Mutating an antibody Fv against a HicA family toxin

The starting design was an antibody Fv modelled on the surface of a bacterial addiction module toxin of the HicA family. All structures here were computed, and effects on binding were estimated from those models rather than measured.

Target: MGDRIRRMNARQVEAILARYGFDLISQKGSHRKWRNSQQNLQVIVPYHKGRDLPIGTLRNIFVSADIPESEWKG

Starting design: VH: EVQLVQSGAEVKKPGSSVKVSCKASGYTITDGYMHWVRQAPGQGLEWIGEIRPKFDQINYNQKFKDRATLTVDKSTSTAYMELSSLRSEDTAVYYCARINLMGLNYNALDIWGQGTLVTVSS VL: DIQMTQSPSSVSASVGDRVTITCKASQGFSDTIAWYQQKPGKSPKLLIYADGSLQSGVPSRFSDSGSGTDFTLTISSLQPEDFATYFCQQRFDGLSTFGGGTKVEIK

Predicted starting complex, target first:
Amino acid sequence: MGDRIRRMNARQVEAILARYGFDLISQKGSHRKWRNSQQNLQVIVPYHKGRDLPIGTLRNIFVSADIPESEWKG
Amino acid sequence: EVQLVQSGAEVKKPGSSVKVSCKASGYTITDGYMHWVRQAPGQGLEWIGEIRPKFDQINYNQKFKDRATLTVDKSTSTAYMELSSLRSEDTAVYYCARINLMGLNYNALDIWGQGTLVTVSS
Amino acid sequence: DIQMTQSPSSVSASVGDRVTITCKASQGFSDTIAWYQQKPGKSPKLLIYADGSLQSGVPSRFSDSGSGTDFTLTISSLQPEDFATYFCQQRFDGLSTFGGGTKVEIK
Repeated sequence: MGDRIRRMNARQVEAILARYGFDLISQKGSHRKWRNSQQNLQVIVPYHKGRDLPIGTLRNIFVSADIPESEWKG
Repeated sequence: EVQLVQSGAEVKKPGSSVKVSCKASGYTITDGYMHWVRQAPGQGLEWIGEIRPKFDQINYNQKFKDRATLTVDKSTSTAYMELSSLRSEDTAVYYCARINLMGLNYNALDIWGQGTLVTVSS
Repeated sequence: DIQMTQSPSSVSASVGDRVTITCKASQGFSDTIAWYQQKPGKSPKLLIYADGSLQSGVPSRFSDSGSGTDFTLTISSLQPEDFATYFCQQRFDGLSTFGGGTKVEIK
């Protein structure tokens, strides 16, 4: 059963967001704001090159961005 | 093999329009953006605009907003750039180039067309 | 809109030299810059995307650095095939801007 959240770094998370209609609209320090204007959704990605995001953070991003679980679980 | 193949060179008179085509092969054109960039002789790269065919989203450089029209025919996998009210200053090589949204280079133009020379002269 | 100021406009260098090219954004934003190489009569070629990742087939002598408004492309040991014009580019909020270009010439 592929129910486990996959480990990802910020670049991989942002690639999924970009596929789902999000654009990078601002950055403050390591925090990058992505917005999907059609769905009126936005999320913040903590960007630290080469480091995986904490699993809880990754879940919160993808749930808030309404990303299908098939993209991040399994 | 991913390729962008553009239509041939054109010579135009001032006040006319030009429509340049860019045929995509080796990938699904809705999996990215198509960008248009021009380069006048001896000059740098100037961005014209982008189109995302999946959502029919288009963004233009403000300089070209009133004269440029970007379209995609999904059935032929062909992007088009039309520039109206041509002037001699529009003489340039016009490139199409893609952003691949299925990869990690999602903000960069990884494949470019060969370029189309448009010459505007009397 | 963000403006990209690229410098120098040209540099004369010899094979084996270390070459640096800078781009400065008019505003602080994403640390994500792409770099392109263009040889005469050819289309631009992607070298570096996003957070300093090399495009496939690009030799490791190419690297970038920087953050905020200031970005640098470095060629650690210039080779004969590296004589070309280089451009930086950013894409932010659906708008793209190129730097003015830097021509790397034989000294």

HC and LC mark the binder's heavy and light chains, each numbered sequentially. HC CDR3 lay against a target helix, with Leu101 on target Ala18, Met102 on target Arg19 and Leu104 on target Arg11 and Gln12. HC Tyr106 hydrogen-bonded to target Glu14 and packed against the helix and target Trp34, while HC Arg52 bonded to the helix backbone.

Along the target's strands, LC Phe92 covered target Leu24, Ile25 and Ser26, LC Arg91 formed a salt bridge with target Asp23, and LC Ser30 and Thr32 hydrogen-bonded to target Arg32. Each design was compared with the baseline, the best design so far.

Design 1. LC Asp93Leu, in CDR3, left predicted binding about unchanged. The leucine packed against target Ile25, but the backbone hydrogen bond to target Leu24 disappeared. LC Arg91 also lost its salt bridge, while LC Asp31 gained one with target Arg32. These changes may have cancelled out, and the start remained the baseline.

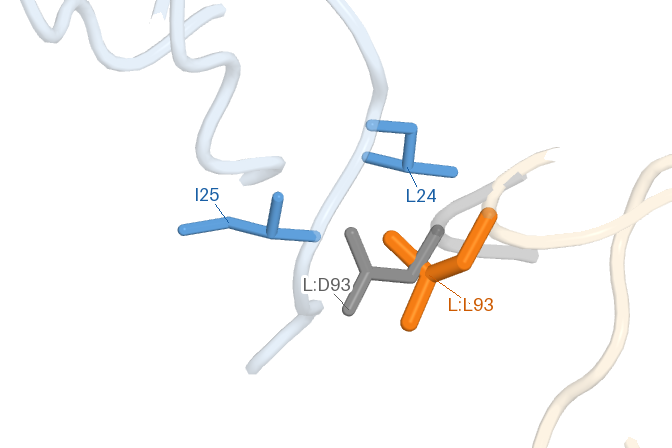
LC Asp93Leu is shown with the old side chain in gray, the new one in orange and target Leu24 and Ile25 in blue. Each close-up shows one of several predicted models, with close polar atoms joined by dashes; only those that persist from model to model count as bonds in the text.

Design 2. LC Phe29Ile, in CDR1, was expected to help and became the baseline. Both side chains only grazed target Gln27, so direct contact did not explain the gain. LC Asp93 now packed against target Ile25, suggesting that the smaller hydrophobic residue let neighbouring loops settle differently.

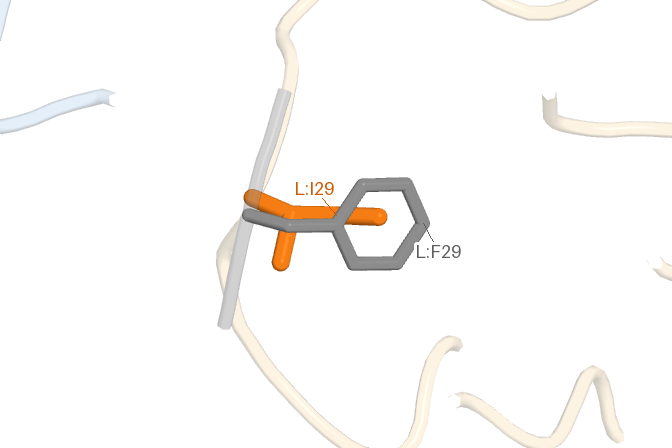
LC Phe29Ile is shown with no target residue close enough to draw.

Design 3. With LC Asp31Thr, in CDR1, the Fv was predicted to bind about as well as the baseline. The aspartate had only brushed target Gln27 and Arg32, whereas threonine hydrogen-bonded to that arginine. The added bond brought no evident advantage, and aspartate stayed.

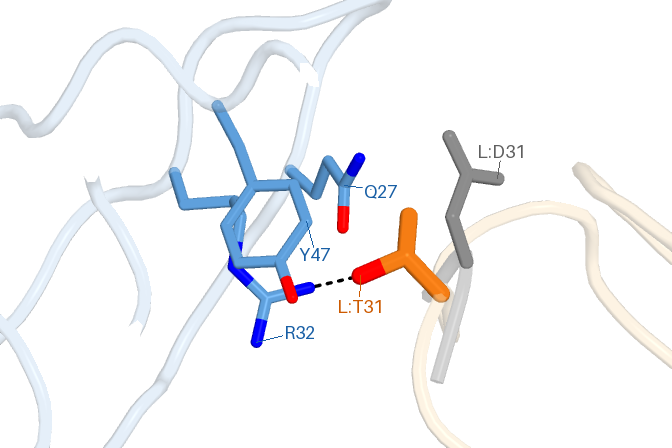
LC Asp31Thr is shown beside target Gln27, Arg32 and Tyr47.

Design 4. LC Thr32Pro, in CDR1, was expected to hurt badly and was dropped. In the baseline, threonine rested against target Tyr47, but the mutant could not be placed reliably on the target. Proline restricts the backbone and lacks an amide hydrogen, so it may have distorted the loop.

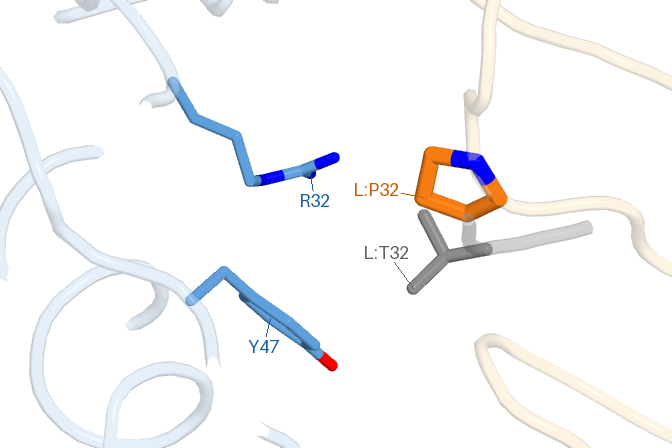
LC Thr32Pro is shown with target Arg32 and Tyr47.

Design 5. LC Ser30Arg, in CDR1, reduced predicted binding, so serine was retained. Serine had hydrogen-bonded to target Arg32, and the replacement did so through its backbone. A long, positive side chain was probably a poor neighbour for the target's own arginine.

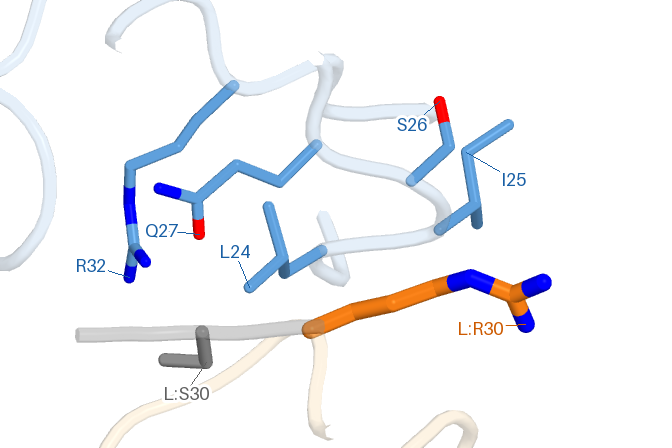
LC Ser30Arg is shown near target Leu24 through Gln27 and Arg32.

Design 6. The LC Ser53Thr design, altered in CDR2, was expected to be a stronger binder and was carried forward. Neither residue made steady contact with the target, and HC Leu104 lost its packing against target Arg11. Threonine adds a methyl group while keeping the hydroxyl, but the contacts did not explain the benefit.

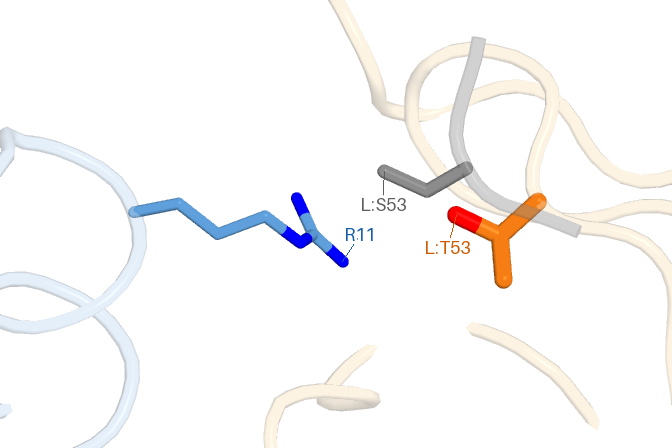
LC Ser53Thr is shown alongside target Arg11.

Design 7. HC Gly32Ala, in CDR1, was expected to make little difference and was not kept. Neither residue held a target contact, though others rearranged. HC Tyr33 moved its hydrogen bond from target Asp23 to the backbone of target Ala18. HC Arg52 traded its bonds to the helix backbone for a salt bridge with target Asp23, and HC Phe55 gained packing against target Arg19. The two networks seemed comparable.

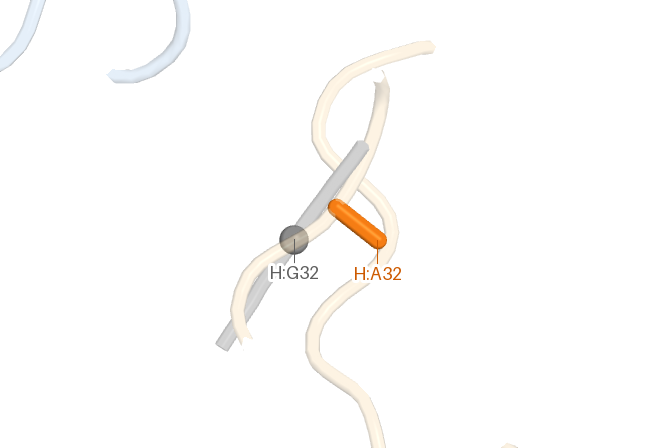
HC Gly32Ala is shown without target residues, none being near enough.

Design 8. With HC Leu101Phe, in CDR3, the Fv was predicted to bind worse, and leucine stayed. Leucine had packed against target Ala18, and the ring reached target Arg19 as well. Wider contact need not mean better fit, and a rigid aromatic group may have been too bulky against the helix.

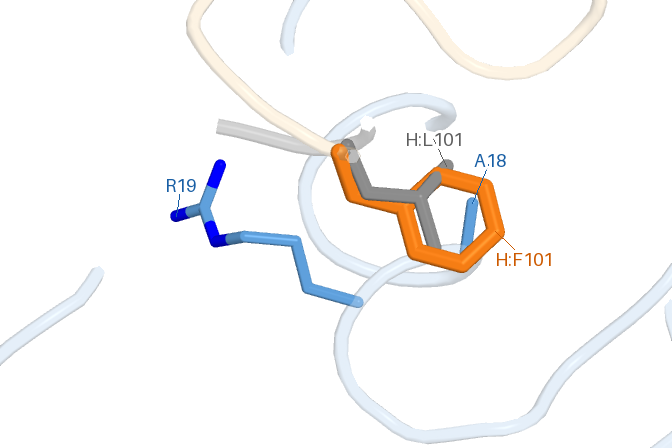
HC Leu101Phe is shown next to target Ala18 and Arg19.

Design 9. LC Phe92Leu, in CDR3, improved predicted binding and joined the baseline. Leucine kept the packing against target Leu24 and Ile25 but gave up target Ser26. Meanwhile LC Ser30 gained packing against target Leu24, and LC Asp31 formed backbone and side-chain hydrogen bonds to target Gln27. Removing the ring plausibly let LC CDR1 sit closer while the hydrophobic patch stayed covered.

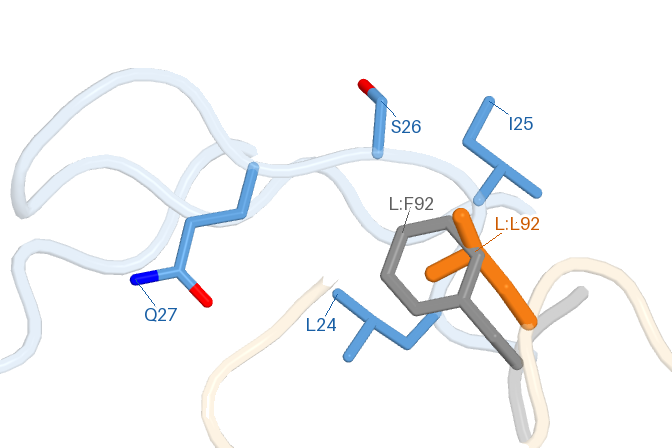
LC Phe92Leu is shown with target Leu24, Ile25, Ser26 and Gln27.

Design 10. HC Leu101Tyr was expected to give a weaker binder and was set aside. Like phenylalanine, tyrosine extended beyond target Ala18 to Arg19. HC Arg52 shifted toward target Gly21 and Phe22, HC Tyr106 lost its packing against target Ala18, and LC Ser30 lost target Leu24. HC Glu50 also came close to the similarly negative target Asp23. The extra bulk appeared to disturb the wider interface.

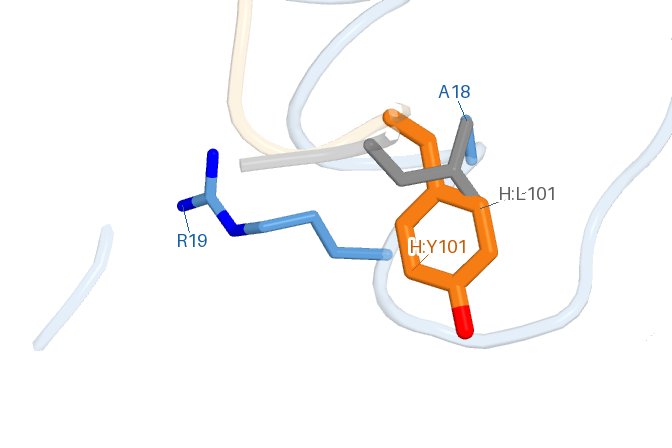
HC Leu101Tyr is shown beside target Ala18 and Arg19.

Design 11. After HC Ile58Thr, in CDR2, predicted binding was essentially unchanged. Neither side chain engaged the target steadily, which probably explained why added polarity mattered little. The baseline kept isoleucine.

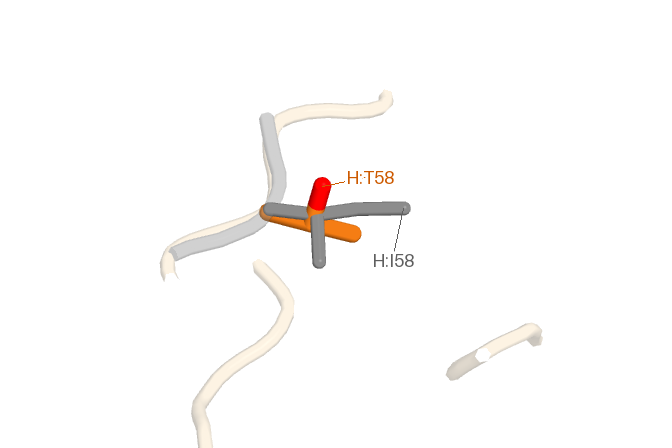
HC Ile58Thr is shown with no target residue in drawing range.

Design 12. HC Gln57Asn, also in CDR2, was expected neither to help nor to hurt. Glutamine had only skimmed target Gln38, and the shorter amide made no steady contact. That touch seemed dispensable, and the baseline stood.

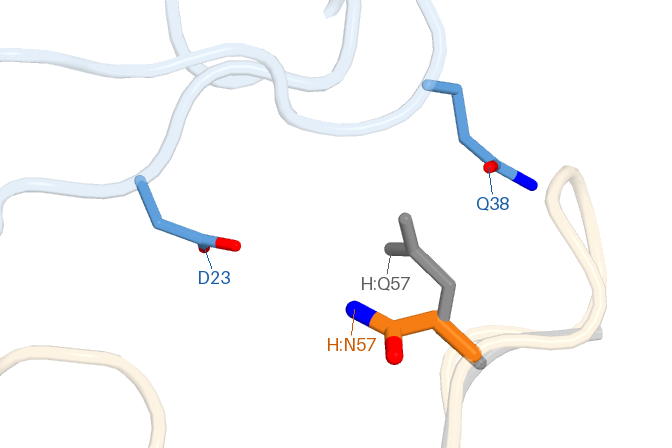
HC Gln57Asn is shown with target Asp23 and Gln38.

Design 13. The LC Thr32Asn design was predicted to bind worse and was discarded. Both residues lightly touched target Leu24 and Arg32, but the loop's contacts changed. LC Ser30 exchanged packing against target Leu24 for hydrogen bonds to target Gln27 and Arg32. LC Asp31 exchanged its bonds to target Gln27 for a salt bridge with target Arg32. Undoing the arrangement gained in design 9 may have caused the decline.

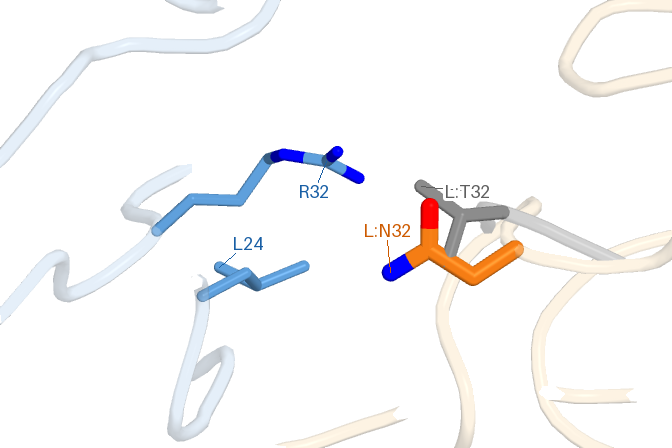
LC Thr32Asn is shown near target Leu24 and Arg32.

Design 14. LC Thr32Val left predicted binding about the same, so threonine remained. Valine packed against target Leu24, which threonine had only grazed, and HC Leu104 swapped its backbone hydrogen bond to target Arg11 for packing. Taken with proline and asparagine, this suggested that a compact, beta-branched shape mattered more than the hydroxyl.

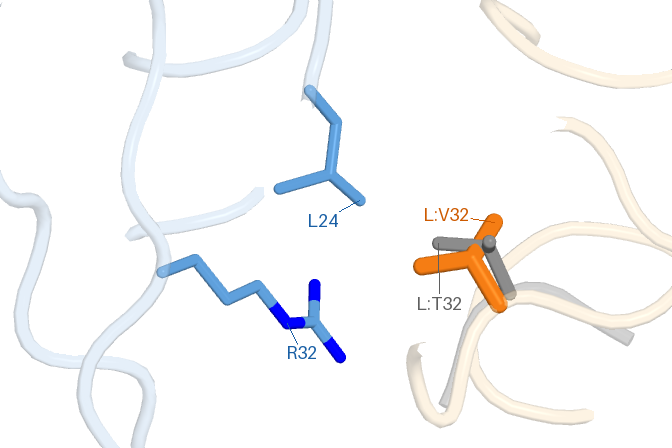
LC Thr32Val is shown alongside target Leu24 and Arg32.

Design 15. HC Leu104Ala, in CDR3, was expected to hurt and was not adopted. Leucine had packed against target Gln12 and made a backbone hydrogen bond to target Arg11. Alanine merely packed against that arginine, and LC Ser30 lost its packing against target Leu24. A methyl group was probably too short to hold this part of the helix.

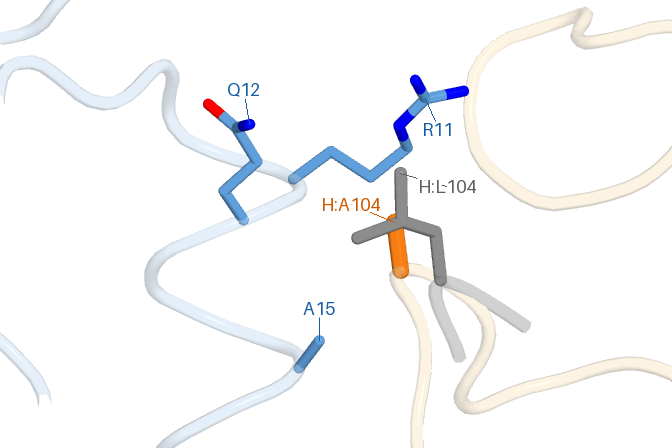
HC Leu104Ala is shown with target Arg11, Gln12 and Ala15.

The best of the series was design 9, carrying LC Phe29Ile/Ser53Thr/Phe92Leu. It was predicted to bind far better than the start, with a confidently modelled interface. In that model LC Thr53 did reach target Arg11, both packing and hydrogen-bonding, a possible reason for its earlier benefit.

Final design: VH: EVQLVQSGAEVKKPGSSVKVSCKASGYTITDGYMHWVRQAPGQGLEWIGEIRPKFDQINYNQKFKDRATLTVDKSTSTAYMELSSLRSEDTAVYYCARINLMGLNYNALDIWGQGTLVTVSS VL: DIQMTQSPSSVSASVGDRVTITCKASQGISDTIAWYQQKPGKSPKLLIYADGTLQSGVPSRFSDSGSGTDFTLTISSLQPEDFATYFCQQRLDGLSTFGGGTKVEIK

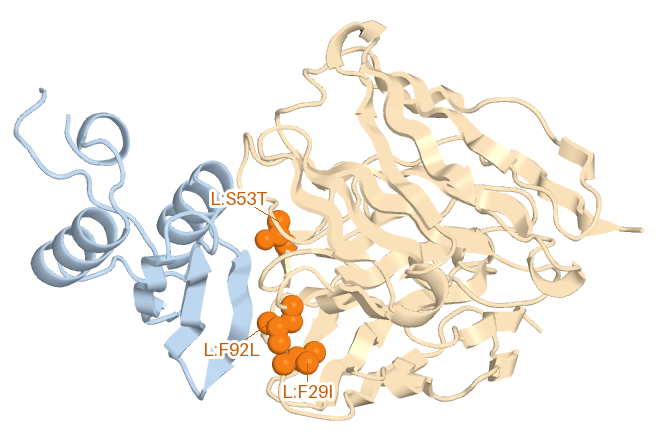
The whole final complex is shown with the target pale blue, the binder pale orange and the side chains of LC Phe29Ile/Ser53Thr/Phe92Leu as orange spheres.

On the target helix, the predictions favored leucines at HC 101 and 104, alongside the unvaried HC Arg52, Met102 and Tyr106. On the strand side, they favored leucine at LC 92 over target Leu24 and Ile25, supported by isoleucine at LC 29, a small serine at LC 30 and threonine or valine at LC 32. Threonine was preferred at LC 53. Salt bridges completed the modelled interface, joining LC Asp51, Arg91 and Asp93 to target Arg11, Asp23 and Arg35 respectively, although LC 93 had tolerated leucine in the starting design.

The predictions argued against aromatic rings at HC 101 and at LC 29 and 92, alanine at HC 104, arginine at LC 30, and proline or asparagine at LC 32. At most of these sensitive positions, they favored a moderately sized, branched side chain.